# Substitutions in an antibody Fv against restriction endonuclease subunit S

Target, restriction endonuclease subunit S from an unclassified Stenotrophomonas (possibly a single domain): MNVLHRNPTLADVAHVRQGHAFRGAIPAVPDGPVHVIQLKNLTTPTQLTAERLLRTRLPTRNPPRYVQHHDILLANRGARPLAHLLTDPPAQTVCSPHLYIIQVTATDLLLPAFLAWQLNHVDVQRQLRRQSAGSRQHSVRKSAVEQLRLRIPSRPTQQRIISVTQALQSTREQFNALMQARDAEITALTERMLQERAA

Starting Fv, numbered sequentially along each chain: VH: EVKLVESGGGLVQPGGSLTLSCATSGFKFSYTNMYWVRQTPEKRLEWVAYINYDGSQIYYSDAVKGRFTISRDNAKNTLFLQMSRLKSEDTAVYYCARRLFVTSLYWGQGTSVTVSS VL: DVVMTQTPLSLPVSLGDQASISCRSSQSDEDDNPSLRLHWYLQKPGQSPKLLIYKASERESGVPDRFSGSGSGTDFTLKISRVEAEDLGVYFCSQNVEPYSVTFGGGTKLEIK

Computed backbone of the complex, before any changes:
Amino acid sequence: MNVLHRNPTLADVAHVRQGHAFRGAIPAVPDGPVHVIQLKNLTTPTQLTAERLLRTRLPTRNPPRYVQHHDILLANRGARPLAHLLTDPPAQTVCSPHLYIIQVTATDLLLPAFLAWQLNHVDVQRQLRRQSAGSRQHSVRKSAVEQLRLRIPSRPTQQRIISVTQALQSTREQFNALMQARDAEITALTERMLQERAA
Amino acid sequence: EVKLVESGGGLVQPGGSLTLSCATSGFKFSYTNMYWVRQTPEKRLEWVAYINYDGSQIYYSDAVKGRFTISRDNAKNTLFLQMSRLKSEDTAVYYCARRLFVTSLYWGQGTSVTVSS
Amino acid sequence: DVVMTQTPLSLPVSLGDQASISCRSSQSDEDDNPSLRLHWYLQKPGQSPKLLIYKASERESGVPDRFSGSGSGTDFTLKISRVEAEDLGVYFCSQNVEPYSVTFGGGTKLEIK
């Protein structure tokens, strides 16, 4: 039976792994060979460059599970566990244990960019919220992520959805940049007003 | 009908080179992650190399790293394995394989490589 | 390094017998769902391997229901309830530890007594 006829689970089309387990705080080693992606780095794509990522060193006896181009990082905790598609991450990069690493295995049926979009879509986010209910940290187990139900349309439809959402995201970024500039202008104006003497 | 047809095998002396090809049809090759797997004369199966659908991720087994190169031509629906510095241990039937969902494999017909003096 | 151990290496049977083949993985520490990546292949004489069972227990399309897979953790079993002549060949289990690599068992030859 072809899984795509039956609302497949994430595990049917992708491989889910947890991020690298660190004991305590992640040691900073300025010239270390390994880059580390943390939750805070997922706020903008510019924070995933080699210059912005924490550097560290890992034991050589346990080969690390490096992230790759088109892997998807999913937060395993928090009120909104968003998914992030990796594009060209630095070589020898791991991620924190607060992230799941998702690799699409059925790439002939499912585009990685489409999966990242669907994981952030309301249908999947609702499933994630149900799985984190009652947890103090809103954590989601790996098995619950593996059991997420997906709706996978044809590859052309997936591409159309990706194209539309990328265009909308570009528009939102332009609006956000404009609003930030306006906020800076208002802040500068009000600071000048606060420095004025009473007439 | 899905077809994977390997070619380019043969007899080669130790230290020699050989390039294997895998012609594909019946599926969208440019969407598909591909493998080379070999079967030794003792009938053991060994993973050799992996290349993802757009060629951005390439991995090799330790036994062949530095000596073999996997590549693909998505315009011609063809997978390649360039083998150099061949050893007697490389004697095997070489299969190309497409990755199905859940990382199971669909295998080609195989091509025989014999490394002997 | 992951090692897949199959037993027995040779399994002589009479037609109509039940057959049972075991596969044991050396890896269990980093994965709580290893059955998701455990697969069985049959290589009939003169042919390439073909997928028989995926995810430890799911039959591939066209596979008769006399084949069943089971197991979890590190121990997995393939059963054939009534062996037919077309079932003869070499059976391999496989497991993926990384998304890009595959480890195979040593094979089990199912043959007539």
């Amino acid at each position: 039976m072809n899984v795509l006829h039956r609302n497949p689970t994430l595990a049917d089309v992708a491989h889910v792994r947890q991020g690298h387990a660190f004991r305590g705080a992640i040691p900073a080693v300025p010239d270390g060979p390994v880059h580390v992606i943390q939750l805070k780095n997922l706020t903008t794509p510019t924070q995933l460059t080699a210059e912005r990522l924490l550097r560290t060193r890992l034991p050589t006896r346990n080969p690390p599970r490096y992230v790759q181009h088109h892997d998807i990082l999913l937060a395993n905790r928090g009120a909104r566990p968003l998914a992030h598609l990796l594009t060209d991450p630095p070589a020898q990069t791991v991620c924190s244990p607060h992230l799941y690493i998702i690799q699409v295995t059925a790439t002939d049926l499912l585009l990685p960019a489409f999966l990242a979009w669907q994981l952030n879509h309301v249908d999947v986010q609702r499933q994630l919220r149900r799985q984190s209910a009652g947890s103090r940290q809103h954590s989601v187990r790996k098995s619950a992520v593996e059991q997420l139900r997906l709706r996978i349309p044809s590859r052309p439809t997936q591409q159309r959805i990706i194209s539309v959402t990328q265009a909308l995201q570009s528009t939102r970024e332009q609006f956000n940049a404009l609003m930030q500039a306006r906020d800076a202008e208002i802040t500068a104006l009000t600071e000048r007003m606060l420095q004025e003497r009473a007439a | 009908e899905v077809k994977l047809v390997e070619s380019g095998g043969g007899l080669v002396q130790p230290g020699g080179s050989l390039t294997l090809s895998c012609a594909t049809s019946g599926f969208k090759f440019s969407y598909t992650n591909m493998y080379w797997v070999r079967q030794t004369p003792e009938k053991r199966l060994e993973w050799v190399a992996y290349i993802n659908y757009d060629g951005s991720q390439i991995y090799y087994s330790d036994a062949v790293k530095g000596r073999f190169t996997i590549s693909r031509d998505n315009a011609k629906n063809t997978l390649f394995l360039q083998m150099s510095r061949l050893k007697s241990e490389d004697t095997a039937v070489y299969y190309c394989a497409r990755r199905l969902f859940v990382t199971s494999l669909y295998w080609g017909q195989g091509t025989s490589v014999t490394v002997s003096s | 390094d992951v090692v897949m151990t199959q037993t027995p290496l040779s399994l002589p049977v009479s037609l109509g017998d039940q057959a049972s083949i075991s596969c044991r993985s050396s890896q269990s520490d980093e994965d709580d769902n290893p059955s998701l990546r455990l697969h069985w292949y049959l290589q009939k004489p003169g042919q390439s391997p073909k997928l028989l069972i995926y995810k430890a227990s799911e039959r591939e399309s066209g596979v008769p229901d006399r084949f069943s897979g089971s197991g979890s953790g590190t121990d997995f079993t393939l059963k054939i309830s009534r062996v037919e002549a077309e079932d003869l060949g070499v059976y391999f289990c496989s497991q993926n530890v990384e998304p890009y690599s595959v480890t195979f068992g040593g094979g089990t030859k199912l043959e007539i007594k």

All structures and statements about binding here come from computation, not experiment.

## CDR-H3 and accompanying positions

Trial 1 makes the substitution H:R98D in CDR-H3 (H: and L: mark the binder's heavy and light chains; target residues have no prefix). The starting design has no reliable pose, so H:R98 has no assignable partner. The charge reversal is computed to be unfavorable. The variant also lacks a dependable pose, leaving the cause open.

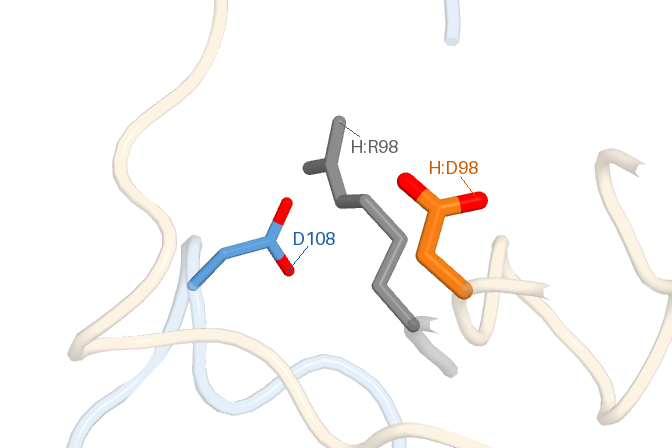
H:R98D near target D108, with the old side chain in gray, the new one in orange and target residues in blue. Here and below, any dashes link polar atoms that lie close in one sampled model; the text counts only contacts that most of the models share.

Trial 2 tests H:F101L, further along CDR-H3, where the phenylalanine has no established contacts. Predicted affinity decreases. The smaller, aliphatic side chain does not settle the binding mode, and no contacts are available to explain the loss.

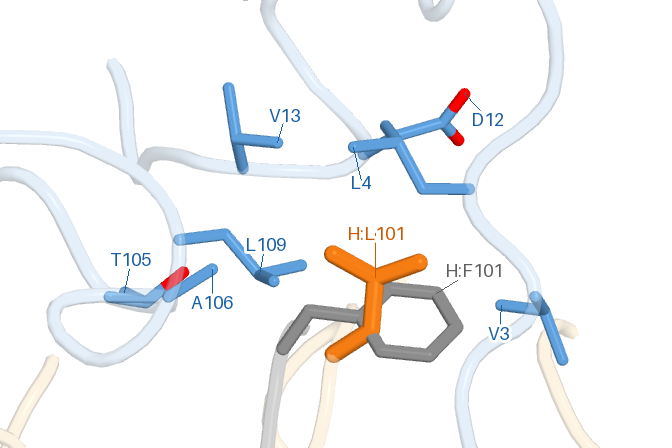
H:F101L with target V3, L4, D12, V13 and A106.

Trial 3 applies H:Y31E/H:R99L/L:E98L to the starting sequence, changing residues of unknown contact in CDR-H1, CDR-H3 and CDR-L3. The combination is predicted to be deleterious. Its placement remains uncertain, and the three effects cannot be separated.

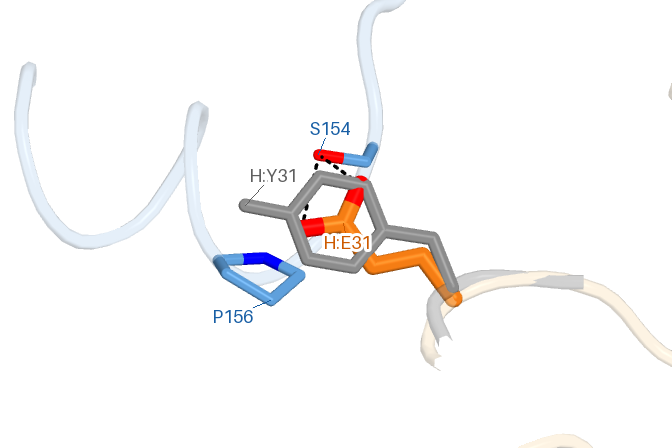
H:Y31E near target S154 and P156, with the old binder superposed on the new pose.

Trial 4 introduces H:Q57Y/H:F101L/L:L36F in CDR-H2, CDR-H3 and CDR-L1, again at residues without defined partners. The modelled interface deteriorates. Adding two aromatic rings alongside the leucine yields no trustworthy pose, so the starting design remains the parent sequence.

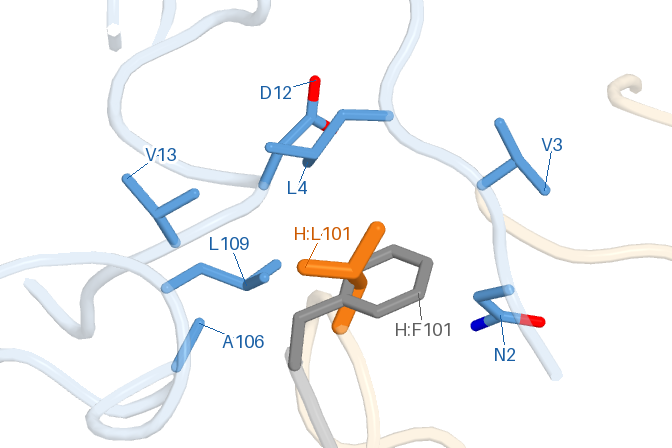
H:F101L with target N2, V3, L4, D12 and V13.

Trial 5 combines H:R99L/H:F101L/L:R37Y, replacing a phenylalanine and two arginines, in CDR-H3 and CDR-L1, whose contacts are undetermined. The modelled interface improves, and this variant becomes the parent sequence. A defined pose emerges: H:L99 rests against T105, H:L101 meets M1, N2 and L4, and L:Y37 lies against H15 while hydrogen bonding to the A14 backbone. Removing two positive charges may let these loops sit closer to largely uncharged surface. H:F101L was unfavorable alone and H:R99L appeared in an unfavorable set, so the gain could reflect L:R37Y or the combination.

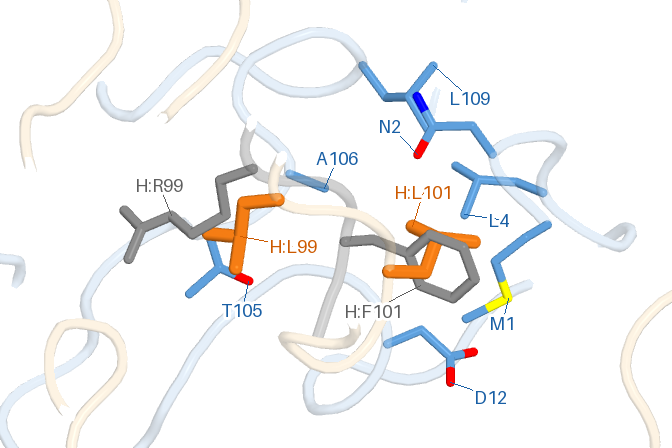
H:F101L and H:R99L with target M1, N2, L4 and T105.

## Around the T105–D108 loop

Trial 6 makes H:N33Q in CDR-H1, where the asparagine hydrogen bonds to T107 and the backbone of T105. Predicted affinity decreases, and the parent sequence is retained. Glutamine keeps the T107 bond and packs against that residue but loses the T105 bond, while H:Y59 gains a bond to Q68. In this background, the extra methylene may put the amide out of register with the backbone.

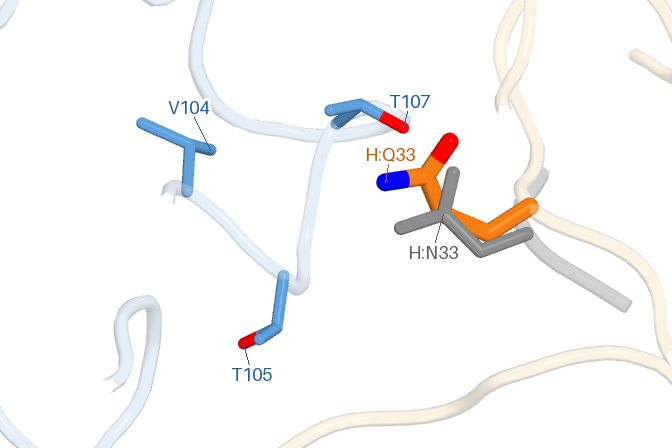
H:N33Q with target V104, T105 and T107.

Trial 7 tests H:N33Q/H:L99R/L:E60A. In the parent sequence, H:N33 bonds to T105 and T107, H:L99 contacts T105, and L:E60 in CDR-L2 touches M1. The set is computed to be strongly unfavorable. The pose is no longer reliable. Returning a long, charged side chain to the contact with T105 is a plausible cause, although the other two substitutions may contribute.

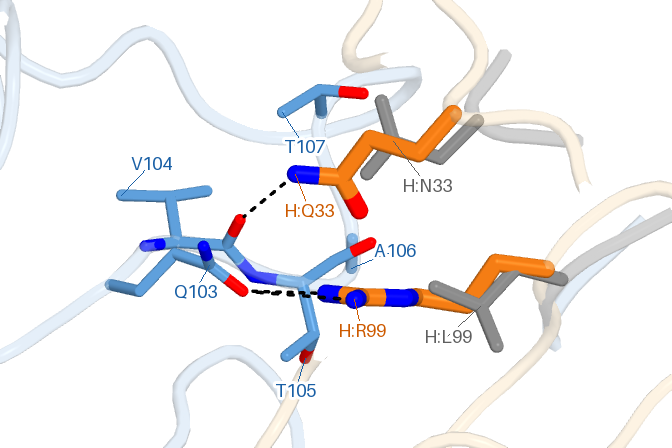
H:N33Q and H:L99R with target Q103, T105, A106 and T107.

Trial 8 introduces H:N33Q/H:T103I/L:Y54L. Besides the asparagine bonded to T105 and T107, it replaces a CDR-H3 threonine lying against T105 and a framework tyrosine touching M1. Predicted affinity increases greatly, and all three substitutions are carried forward. H:Q33 now makes both hydrogen bonds, H:I103 reaches H15 as well as T105, and L:L54 has no persistent target contact. L:D31 gains a salt bridge to K142 and L:D32 a contact with S143, whereas H:Q57 loses its bonds to the H69 backbone and D71, and H:Y59 no longer packs on Q68. The larger nonpolar isoleucine and smaller framework residue may permit a shift that accommodates glutamine, but neither is tested alone.

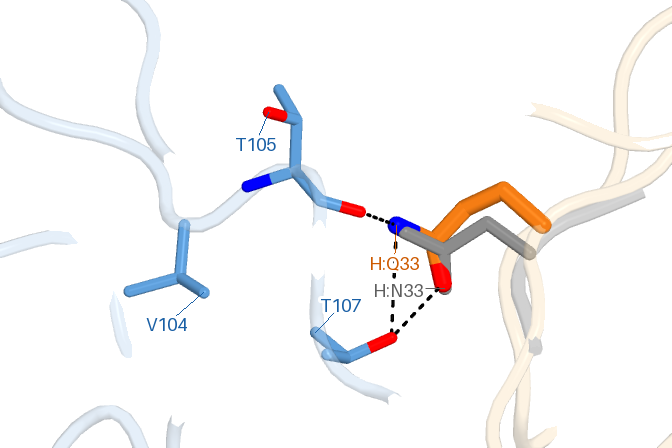
H:N33Q with target V104, T105 and T107.

Trial 9 makes H:T32S at a CDR-H1 residue that only grazes T107 and D108. The substitution is predicted to be deleterious and is not kept. Serine makes the same marginal contacts, and H:V102 gains one with D12, so the contacts do not account for the result. The lost methyl group may help to shape the loop.

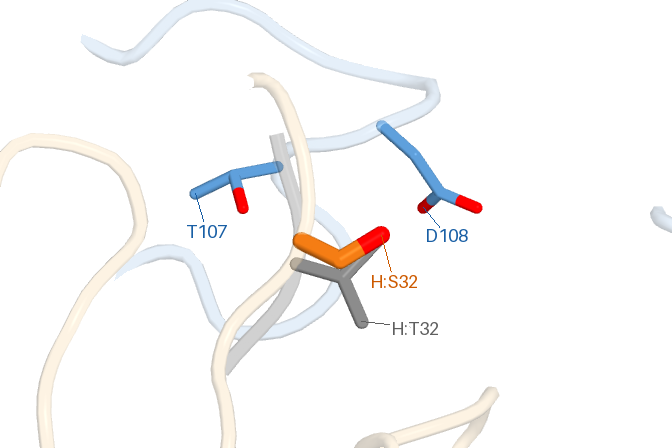
H:T32S with target T107 and D108.

## Charged contacts and the N-terminal segment

Trial 10 combines H:Q33R/H:Y59Q/L:K55R. H:Q33 bonds to T105 and T107, H:Y59 in CDR-H2 brushes Q68, and L:K55 in CDR-L2 forms a salt bridge with D12. The modelled interface deteriorates sharply. No dependable pose remains. Arginine may be too large for the amide's site at H:33, and its guanidinium may not fit the lysine's geometry at L:55 despite the conserved charge; the trial cannot distinguish these possibilities.

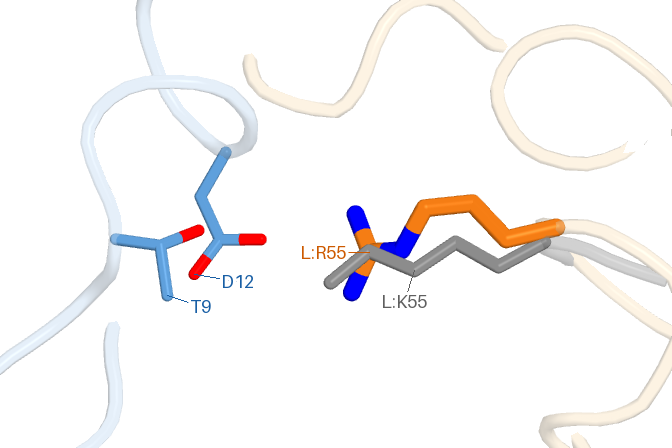
L:K55R near target T9 and D12, with the variant superposed on the earlier design's pose.

Trial 11 tests L:D31L/L:E98D/L:P99L. L:D31 in CDR-L1 pairs with K142; in CDR-L3, L:E98 packs and forms a salt bridge with R65, and L:P99 contacts H15, Q103 and T105. The set is predicted to be roughly neutral, and the parent sequence stays. L:L31 has no lasting contact, the shorter L:D98 only skims H15 and R65, and L:L99 keeps Q103 and T105. H:V102 gains packing on D12. Both salt bridges disappear without a net penalty, suggesting that they contribute little or that other changes compensate.

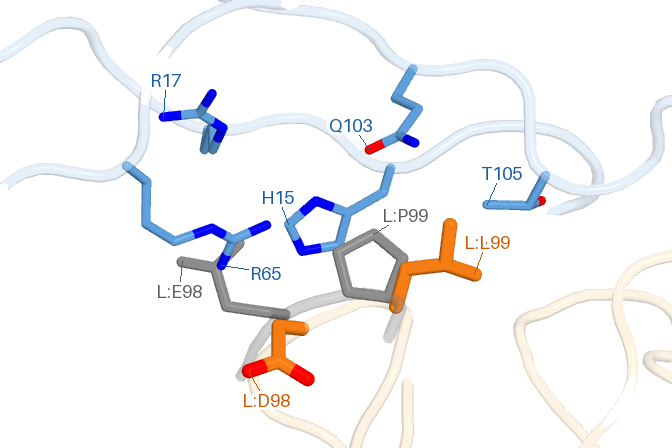
L:P99L and L:E98D with target H15, R65, Q103 and T105.

Trial 12 applies H:L101R/L:D31N/L:L36P. H:L101 lies along N2, V3 and L4, with a backbone hydrogen bond to N2; L:D31 pairs with K142; and L:L36 contacts A11 and E146. Predicted affinity decreases steeply. The variant cannot be placed reliably. Since trial 11 tolerated losing L:D31, likelier causes are the charge introduced beside nonpolar V3 and L4, or distortion of CDR-L1 by proline.

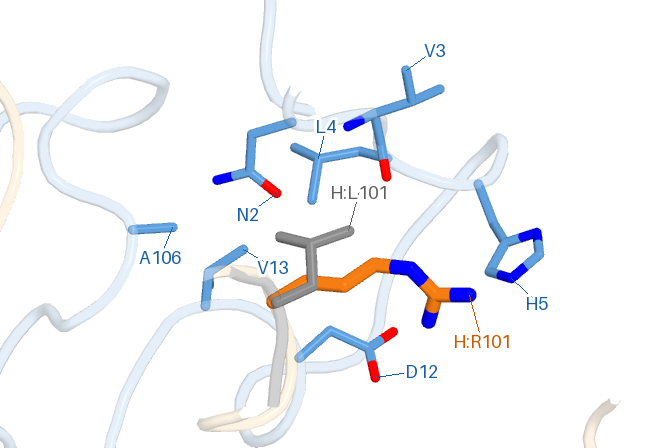
H:L101R with target N2, V3, L4 and D12.

## Contacts near R155 and R65

Trial 13 makes H:Y31S. This CDR-H1 tyrosine packs against D108 and R155, and its backbone hydrogen bonds to T107 and the D108 backbone. The substitution is computed to be highly unfavorable and is discarded. Serine preserves both bonds and the D108 contact but does not reach R155, and H:L100 loses contact with N2. The backbone bonds therefore appear insufficient without the ring, whose broad face suits packing against an arginine.

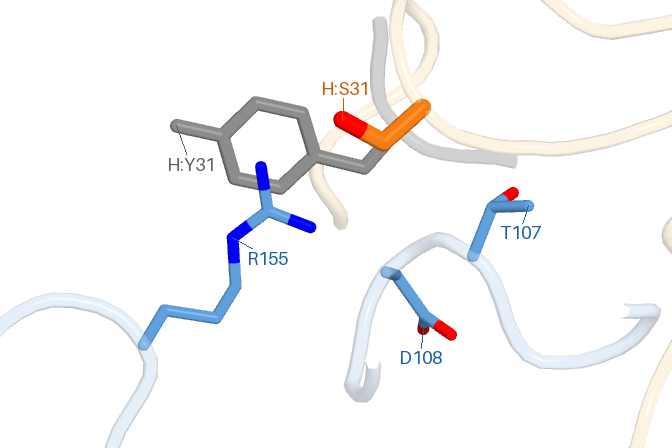
H:Y31S with target T107, D108 and R155.

Trial 14 makes L:Y100W in CDR-L3, where the tyrosine is only at the edge of contact with R65. The substitution is predicted to be beneficial and is retained. Tryptophan packs against R65, probably because its larger ring system offers the arginine more surface. The L:D31–K142 salt bridge and L:D32–S143 contact are lost, and in this model L:D32 pairs with K142.

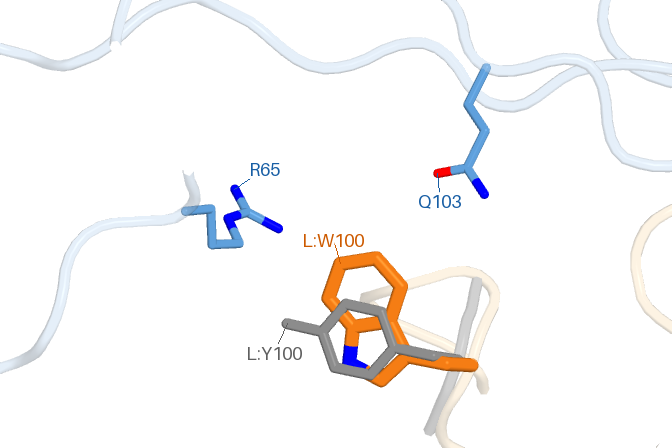
L:Y100W with target R65 and Q103.

## The resulting interface

The best design carries H:N33Q/H:R99L/H:F101L/H:T103I/L:R37Y/L:Y54L/L:Y100W. It has a confidently modelled interface and far higher predicted affinity than the start.

Its sequence is: VH: EVKLVESGGGLVQPGGSLTLSCATSGFKFSYTQMYWVRQTPEKRLEWVAYINYDGSQIYYSDAVKGRFTISRDNAKNTLFLQMSRLKSEDTAVYYCARLLLVISLYWGQGTSVTVSS VL: DVVMTQTPLSLPVSLGDQASISCRSSQSDEDDNPSLYLHWYLQKPGQSPKLLILKASERESGVPDRFSGSGSGTDFTLKISRVEAEDLGVYFCSQNVEPWSVTFGGGTKLEIK

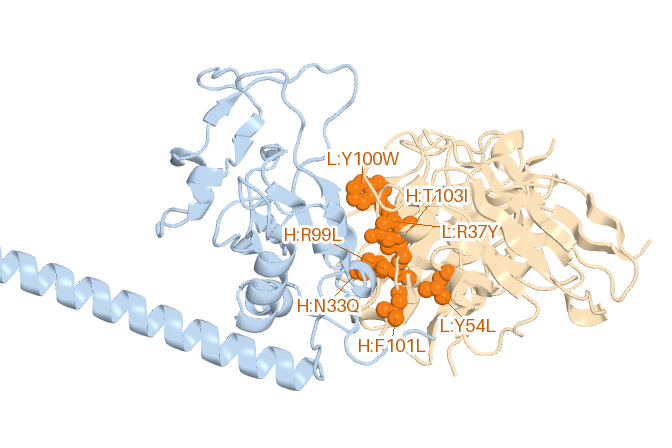
The whole complex, with the target in pale blue, the binder in pale orange and side chains that differ from the start as orange spheres.

The predictions favor aromatic side chains against two target arginines: tyrosine at H:31 for R155 and tryptophan at L:100 for R65. Single substitutions support both. They also favor, on evidence from combined substitutions, aliphatic CDR-H3 residues: H:L99 on T105, H:L101 on N2 and L4, and H:I103 across H15 and T105, with L:Y37 also against H15.

The T105–D108 loop takes hydrogen bonds from the H:31 backbone and an amide at H:33, where glutamine is favored only alongside H:T103I/L:Y54L. The model also pairs H:R98 with D108 and L:K55 with D12, whereas the salt bridges from L:D31 and L:E98 appear more dispensable.

The predictions argue against serine at H:31 or H:32 and aspartate at H:98. Arginine at H:33, H:99, H:101 or L:55 and proline at L:36 are also best avoided, though each was introduced only within a strongly unfavorable combination.